# Single-residue changes in a minibinder against a DUF4936 protein

Target, a DUF4936 domain-containing protein from Rhodocyclales: MAISETGRIHYFIYYRIRAGVDRDDAHANVRAMQAAIAARTRVAGRLMERRGDDATWMEIYESVADPAAFEATLNAETEAHRLADLIEPGSARHLERFVECA

Starting minibinder, 90 residues: SVHFAPPENMTGQEFRETLAYSRALLARIQRGNEEVGVVPASVLDEVEQRLDLAEREGSKELVDLMAELLLFLNDMVEREQEEDARRANQ

The two are predicted to dock like this:
């Protein structure tokens, strides 16, 4: 059991990148968004591409102590960086929340 | 829950196949994560509970989402196992 992690939230956010989007530009855009989130929340995000399918990406934000404040910033920065423009039509940016238990 | 058991179809077969795959992948992740500890145990427990829910409700959407998440979690575990192997071979 991890000490001081009770009640914290882990966020796993995944989606597919739209065909025809420049992948380097998309990567830089998501990194800029994650930097802005980190500046405001002190939560450093990670970005992963799935092995064997570089169009499927995951953002990871771990052990978030203040979920309401973090999600407000996440939503604001996601909109400000226009992430919807990067995502494959007909799919969604899937957000999963996991609560750390004692 | 379904009051009647509907006839099986192509979608039903895909559901069962994805569910079985996801459960096998979760078990593999759990074993690998015992060694490397990079995925919080509570996340793996919750994914198992979500797979159980998807099975009870016949939710193909939920099982597909969990399968996708499990692929990433497996990547996390495998990357750490590879890093450990590299450090051991320095």
């Amino acid at each position: 059991m991890a000490i001081s992690e009770t009640g914290r939230i882990h966020y796993f956010i995944y989606y597919r990148i739209r065909a025809g989007v420049d992948r380097d530009d998309a990567h830089a855009n998501v990194r800029a968004m994650q930097a802005a989130i980190a500046a405001r929340t002190r939560v450093a995000g990670r970005l992963m591409e799935r092995r064997g399918d570089d169009a499927t990406w995951m953002e990871i934000y771990e052990s978030v102590a203040d979920p309401a404040a973090f999600e407000a910033t996440l939503n604001a920065e996601t909109e400000a960086h226009r992430l919807a423009d990067l995502i494959e039509p007909g799919s969604a940016r899937h957000l999963e929340r996991f609560v750390e238990c004692a | 829950s379904v009051h009647f058991a509907p006839p099986e179809n192509m979608t039903g077969q895909e559901f069962r196949e994805t569910l079985a795959y996801s459960r096998a992948l979760l078990a593999r992740i759990q074993r690998g994560n015992e060694e490397v500890g990079v995925v919080p145990a509570s996340v793996l427990d919750e994914v198992e509970q979500r797979l159980d829910l998807a099975e009870r409700e016949g939710s193909k959407e939920l099982v597909d989402l969990m399968a996708e998440l499990l692929l990433f979690l497996n990547d996390m575990v495998e990357r750490e196992q590879e890093e450990d192997a590299r450090r051991a071979n320095q």

The site spanned the target's strands and adjoining loops. It offered aromatic and nonpolar side chains, including Phe12, Tyr14, Met48, Met58 and Phe98, alongside charged Glu96, Arg50 and Arg51. The binder met it with helices 2 and 3 and the loop residue Pro40. All structures and shifts in binding described here were computed by a model, not measured.

## 1. Binder position 65

Changing leucine 65 to arginine raised computed binding sharply. In helix 3, leucine had rested against target Tyr14 and His94. Arginine kept the backbone hydrogen bond to Tyr14 and traded that packing for a salt bridge with target Glu96, the likely source of the gain. This became the running best.

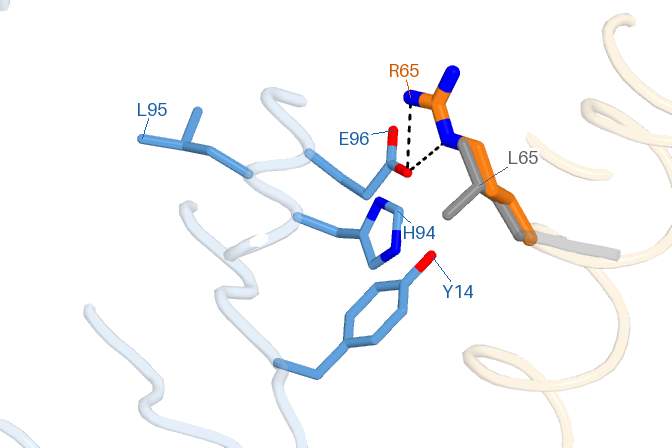
Leucine 65 to arginine, with the old side chain gray, the new one orange, and target Tyr14, His94 and Glu96 blue. These views use one predicted model apiece and draw its polar contacts as dashes; the text goes by what most predictions agree on, which may be fewer bonds.

## 2. Binder position 46

Glutamate 46 to methionine left predicted affinity about level. This helix 2 residue extended its packing from target Phe98 to Val99, and binder Met66 settled against target Glu96. Extra packing alone apparently offered little, and glutamate stayed.

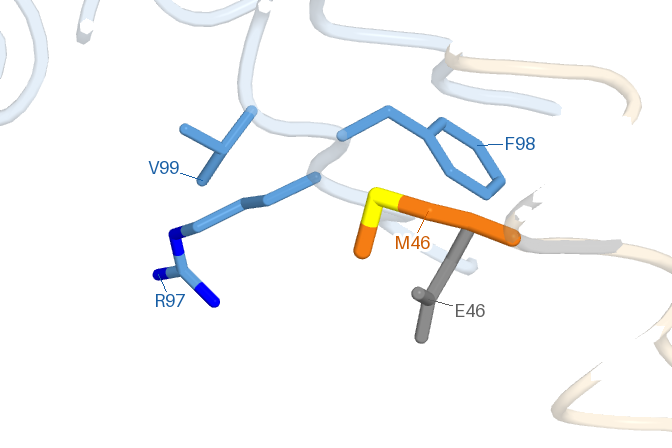
Glutamate 46 to methionine, beside target Phe98 and Val99.

## 3. Binder position 75

Aspartate 75 to serine was expected to hurt greatly. From helix 3, aspartate had lain against target Arg51 and hydrogen-bonded to its backbone, whereas serine only grazed it. A small, neutral residue probably suited this basic loop poorly, and the change was dropped.

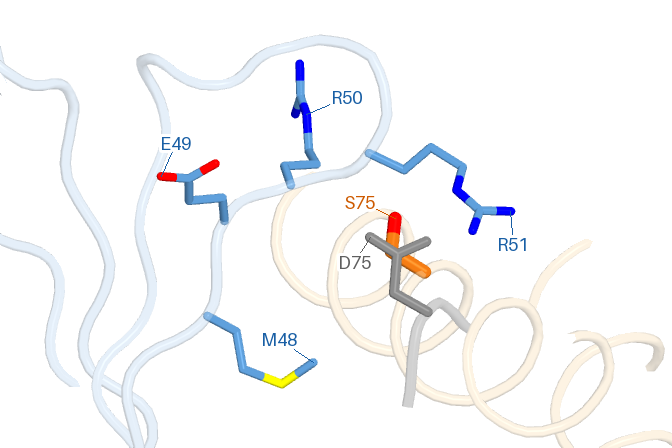
Aspartate 75 to serine, with target Arg50 and Arg51.

## 4. Binder position 66

With methionine 66 to phenylalanine, computed binding went down. Methionine, in helix 3, had scarcely reached target Glu96. The ring packed against it, and binder Leu69 and Arg79 also gained packing. These added contacts did not explain the decline, and methionine was retained.

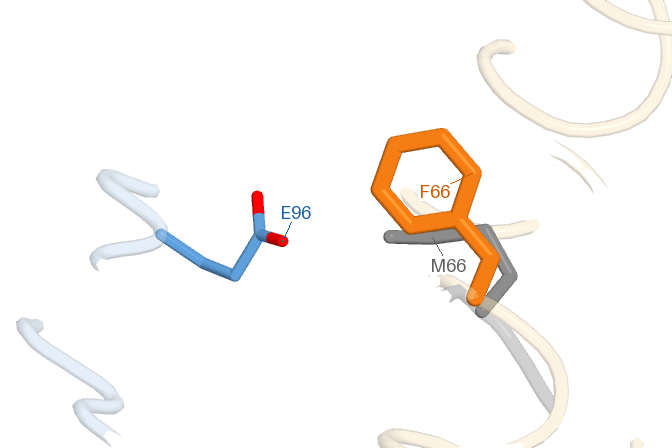
Methionine 66 to phenylalanine, near target Glu96.

## 5. Binder position 50

Arginine 50 to glutamate decreased predicted affinity. The helix 2 arginine had formed a salt bridge with target Glu96, bonded to the Arg97 backbone and leaned on Phe98. Glutamate held none of these contacts, and Glu96 may have repelled it. The running best stood.

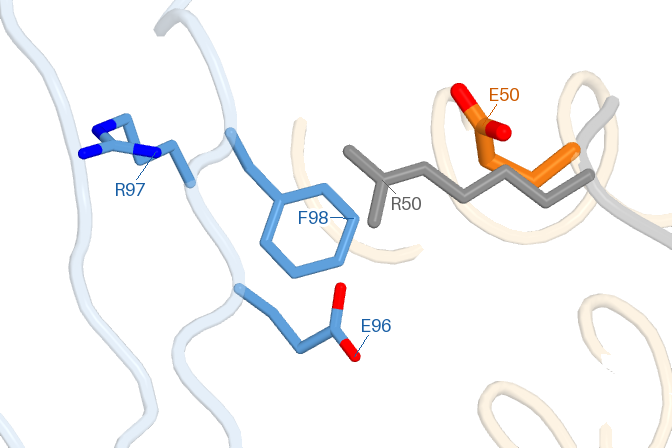
Binder arginine 50 to glutamate, with target Glu96, Arg97 and Phe98.

## 6. Binder position 72

Phenylalanine 72 to tryptophan was expected to give a weaker binder. The helix 3 phenylalanine had nestled among target Tyr14, Met48, Arg50, Thr56, Trp57 and Met58. Tryptophan kept those neighbors and added Glu49, but its larger ring may have fitted less comfortably. It was not kept.

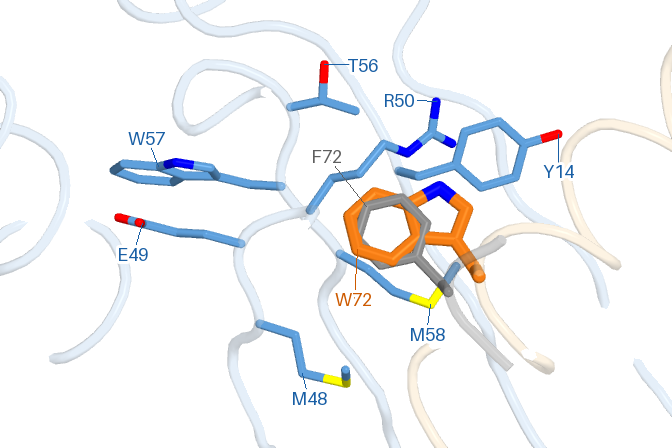
Phenylalanine 72 to tryptophan, among target Tyr14, Met48, Glu49, Trp57 and Met58.

## 7. Binder position 82

Glutamate 82 to phenylalanine lowered computed binding. A salt bridge from helix 3 to target Arg51 disappeared, and the ring found no lasting partner. The charge pair thus appeared useful, and glutamate remained.

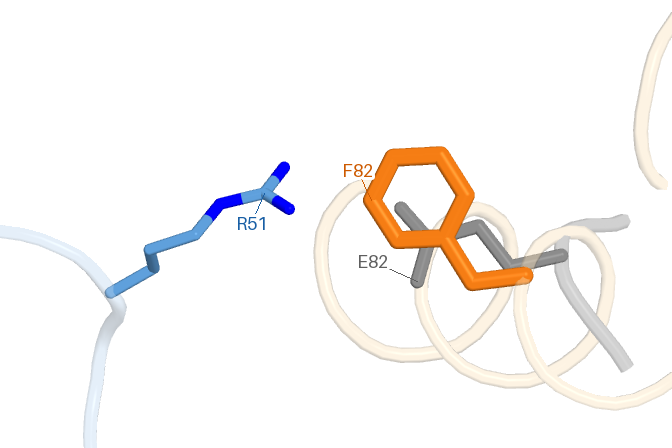
Glutamate 82 to phenylalanine, with target Arg51.

## 8. Binder position 75

Aspartate 75 to tyrosine decreased predicted affinity steeply and was discarded. Aspartate had engaged target Arg51, but the variant could not be placed reliably on the target, so no contacts were available to explain the result.

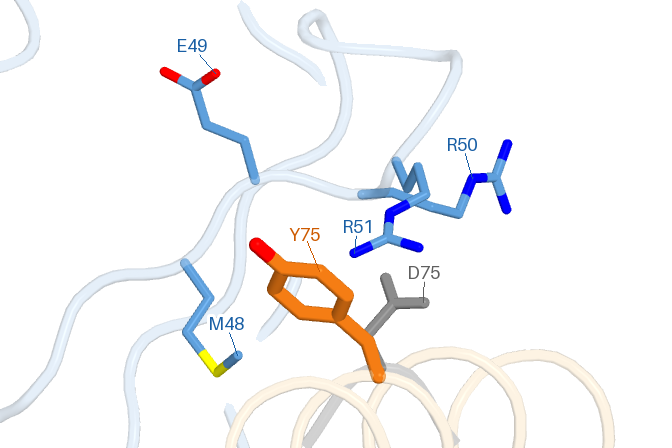
Aspartate 75 to tyrosine, with target Met48 through Arg51.

## 9. Binder position 66

Methionine 66 to lysine was expected to hurt badly. Where methionine had only brushed target Glu96, lysine formed a salt bridge. However, binder Arg65 lost its own bridge to Glu96, and binder Glu78 lost its bridge to target Arg51. Lysine may have competed for a partner already well served, and it was set aside.

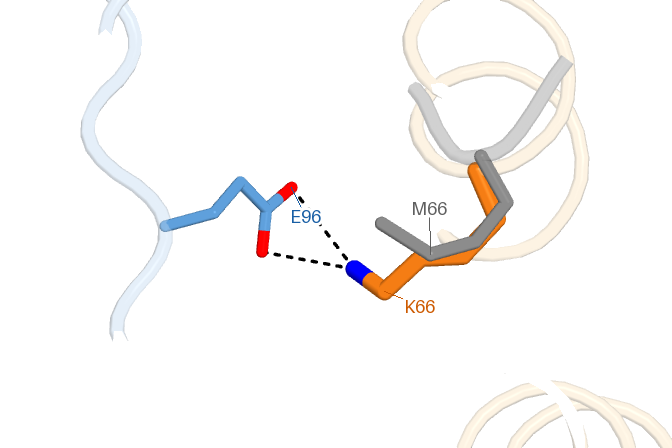
Methionine 66 to lysine, beside target Glu96.

## 10. Binder position 72

Phenylalanine 72 to tyrosine sent computed binding far down. Tyrosine hydrogen-bonded to the backbone of target Thr56 and Trp57 but lost the packing against Met48. As with tryptophan, a larger, more polar ring seemed ill suited to this pocket, so phenylalanine stayed.

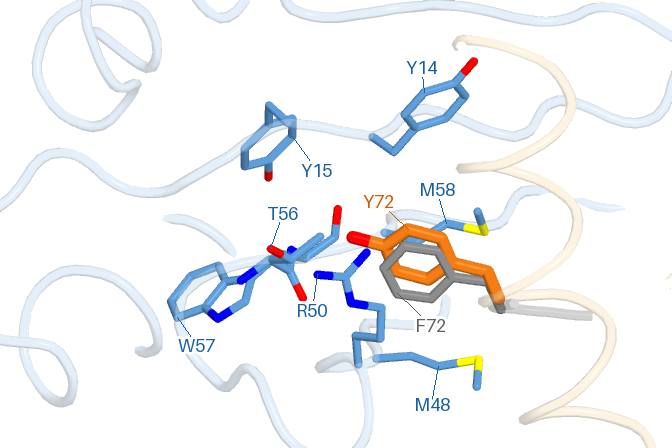
Phenylalanine 72 to tyrosine, among target Met48, Thr56, Trp57 and Met58.

## 11. Binder position 46

Glutamate 46 to glutamine was expected to give a much stronger binder. Glutamine kept the contact with target Phe98, packed against Val99 and hydrogen-bonded to the Val99 backbone. Methionine had also removed the charge and reached Val99 without benefit, which pointed to the amide's hydrogen bond as the cause. Gln46 joined Arg65 in the running best.

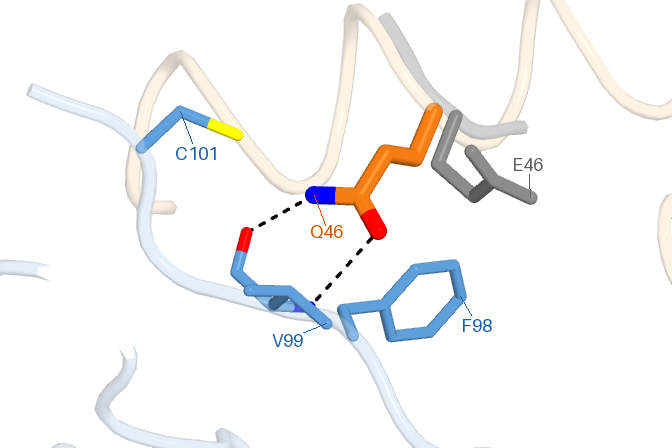
Glutamate 46 to glutamine, with target Phe98, Val99 and Cys101.

## 12. Binder position 47

Valine 47 to isoleucine made no clear difference to computed binding. Both branched side chains reached target Phe98 from helix 2, and the extra carbon found no new partner. Valine was retained.

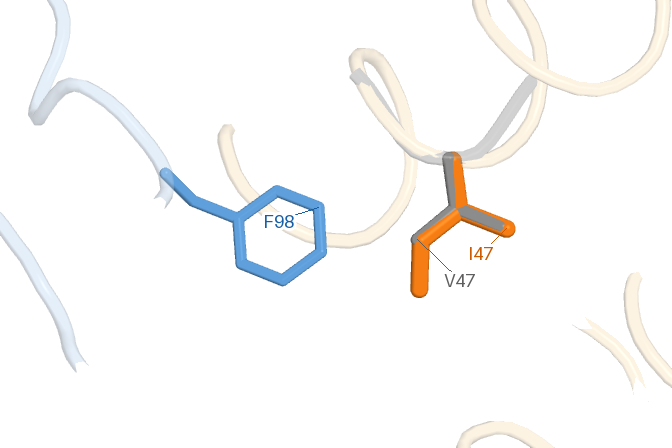
Valine 47 to isoleucine, beside target Phe98.

## 13. Binder position 79

Arginine 79 to isoleucine increased predicted affinity. The helix 3 arginine had hydrogen-bonded to the backbone of target Glu49 but held a positive charge near target Arg51. Isoleucine instead packed against Arg51, and this, with relief from repulsion, probably outweighed the lost bond. The change was carried forward.

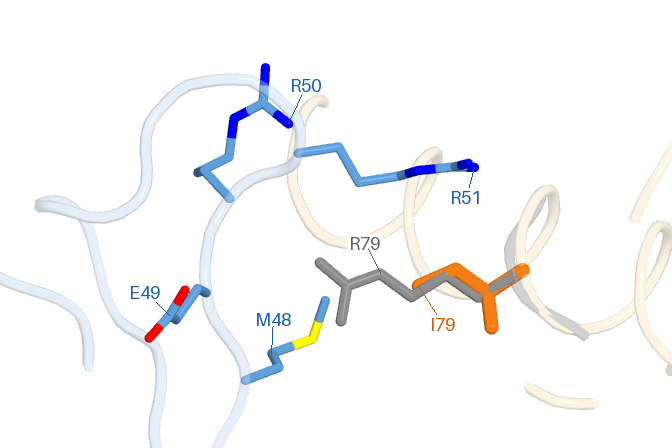
Arginine 79 to isoleucine, with target Glu49 and Arg51.

## 14. Binder position 50

Arginine 50 to methionine was expected to hurt. The links to target Glu96, Arg97 and Phe98 vanished again. Since a neutral replacement also fell short, the loss of arginine's contacts seemed sufficient explanation without any repulsion. Arginine stayed.

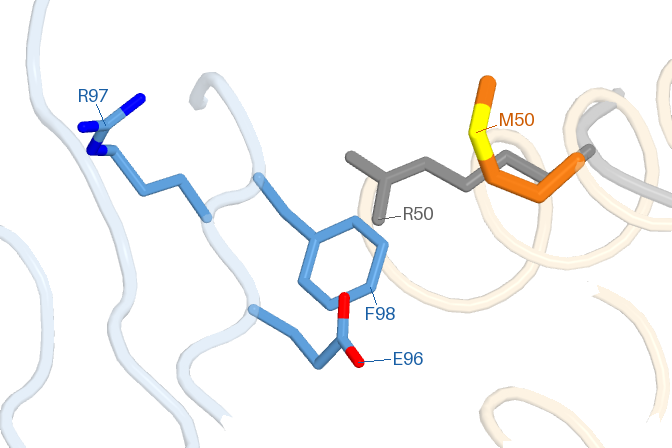
Binder arginine 50 to methionine, with target Glu96, Arg97 and Phe98.

## 15. Binder position 78

After glutamate 78 to proline, computed binding fell heavily. The salt bridge with target Arg51 gave way to contact with Met48, and the binder shifted, losing contacts at Arg65, Leu69 and Leu71 while gaining others at residues 38 to 40. Proline lacks a backbone amide hydrogen and probably distorted helix 3. It was rejected.

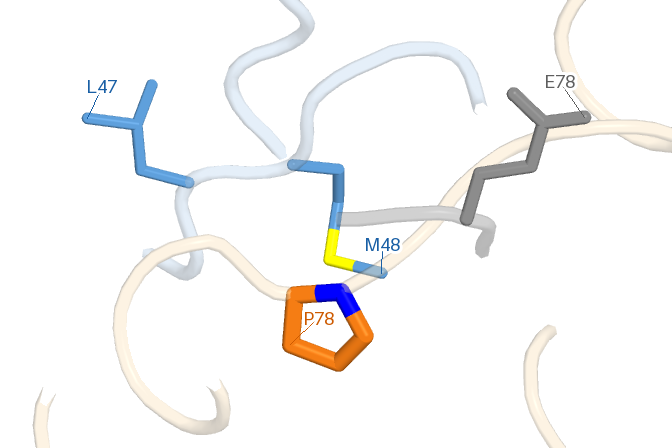
Glutamate 78 to proline, near target Leu47 and Met48, with the old binder overlaid on the new pose.

## 16. Binder position 40

Proline 40 to leucine reduced predicted affinity. Proline had rested on target His10, while leucine made no stable contact. Binder Val39 moved onto His10, but binder Val43, Gln46 and Ile79 each lost some packing. The rigid proline may have organized this loop, and it was kept.

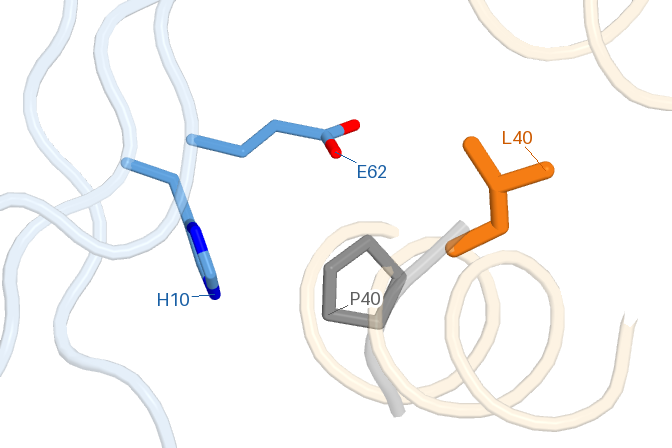
Proline 40 to leucine, with target His10 and Glu62.

## 17. Binder position 51

Leucine 51 to isoleucine was expected neither to help nor to hurt appreciably. Neither side chain consistently reached the target from this helix 2 position, and the running best was unchanged.

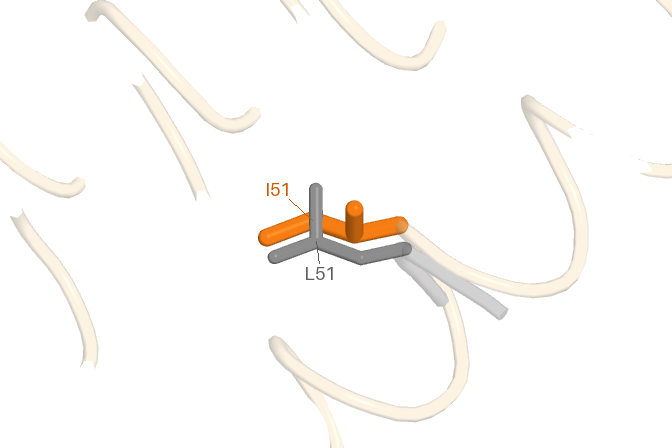
Binder leucine 51 to isoleucine, with no target residue near enough to show.

## 18. Binder position 47

Valine 47 to alanine brought computed binding down. Alanine hardly reached target Phe98, and new contacts from binder Ser42 and Leu69 apparently did not compensate. Together with step 12, this suggested a need for at least the bulk of valine, which remained.

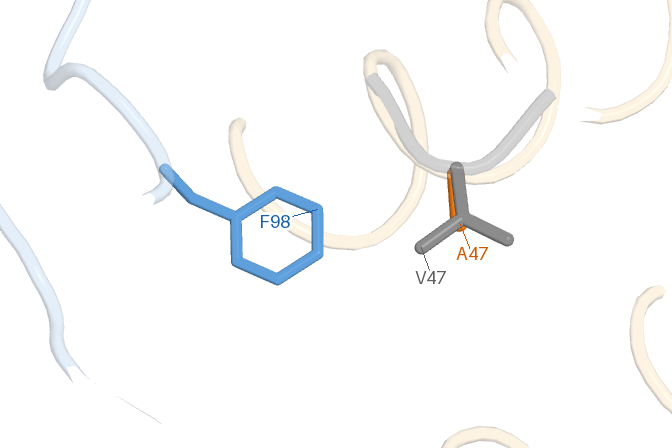
Valine 47 to alanine, beside target Phe98.

## 19. Binder position 75

Aspartate 75 to tryptophan was expected to give a far weaker binder. In the running best, aspartate formed a salt bridge with target Arg50 and bonded to the Arg51 backbone. Tryptophan lost both while packing against target Met48 and Arg51, and binder Phe72 and Ile79 lost some packing. Bulk seemed no substitute for the carboxylate, and aspartate stayed.

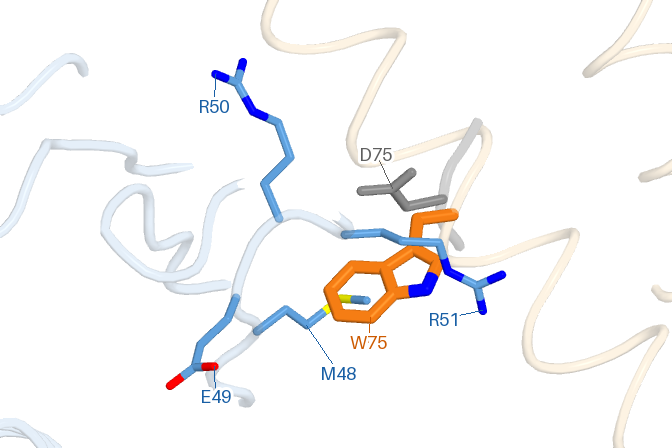
Aspartate 75 to tryptophan, with target Met48, Arg50 and Arg51.

## The resulting design and the target's preferences

The best design overall combined leucine 65 to arginine, glutamate 46 to glutamine and arginine 79 to isoleucine. Its predicted affinity was far above that of the start, and its interface was modelled with confidence.

Final sequence: SVHFAPPENMTGQEFRETLAYSRALLARIQRGNEEVGVVPASVLDQVEQRLDLAEREGSKELVDRMAELLLFLNDMVEIEQEEDARRANQ

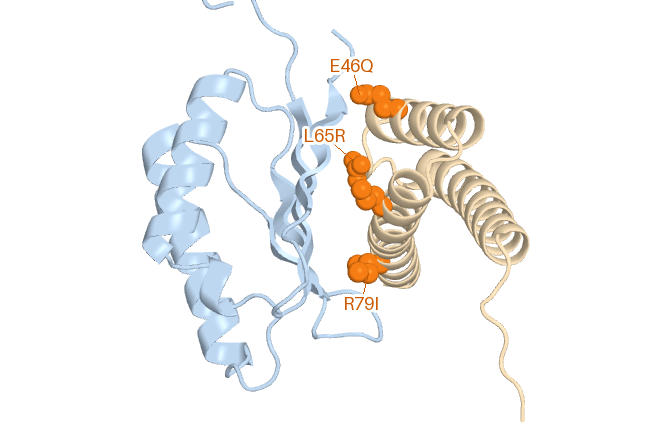
The final complex, with the target pale blue, the binder pale orange and the side chains that differ from the start as orange spheres.

The predictions favored a nonpolar center on the target's strands. Binder Pro40 met target His10, binder Val43, Val47 and Leu69 covered target Phe98, and binder Leu73 and Met76 lay on target Phe12 and Met48, respectively. Position 47 accepted valine or isoleucine, while position 72 preferred phenylalanine to larger or more polar rings.

Around that center, they favored matched polar groups: binder Arg50 and Arg65 paired with target Glu96, and Gln46 bonded to the target's Val99 backbone. The target's basic Arg50 and Arg51 loop was best served by binder Asp75, Glu78 and Glu82, with nonpolar isoleucine at 79. Every replacement tried for Asp75 carried a large predicted cost.

The predictions argued against a positive charge beside target Arg51, lysine or phenylalanine at binder position 66, alanine at 47, leucine in place of the loop proline at 40, and proline within helix 3 at 78.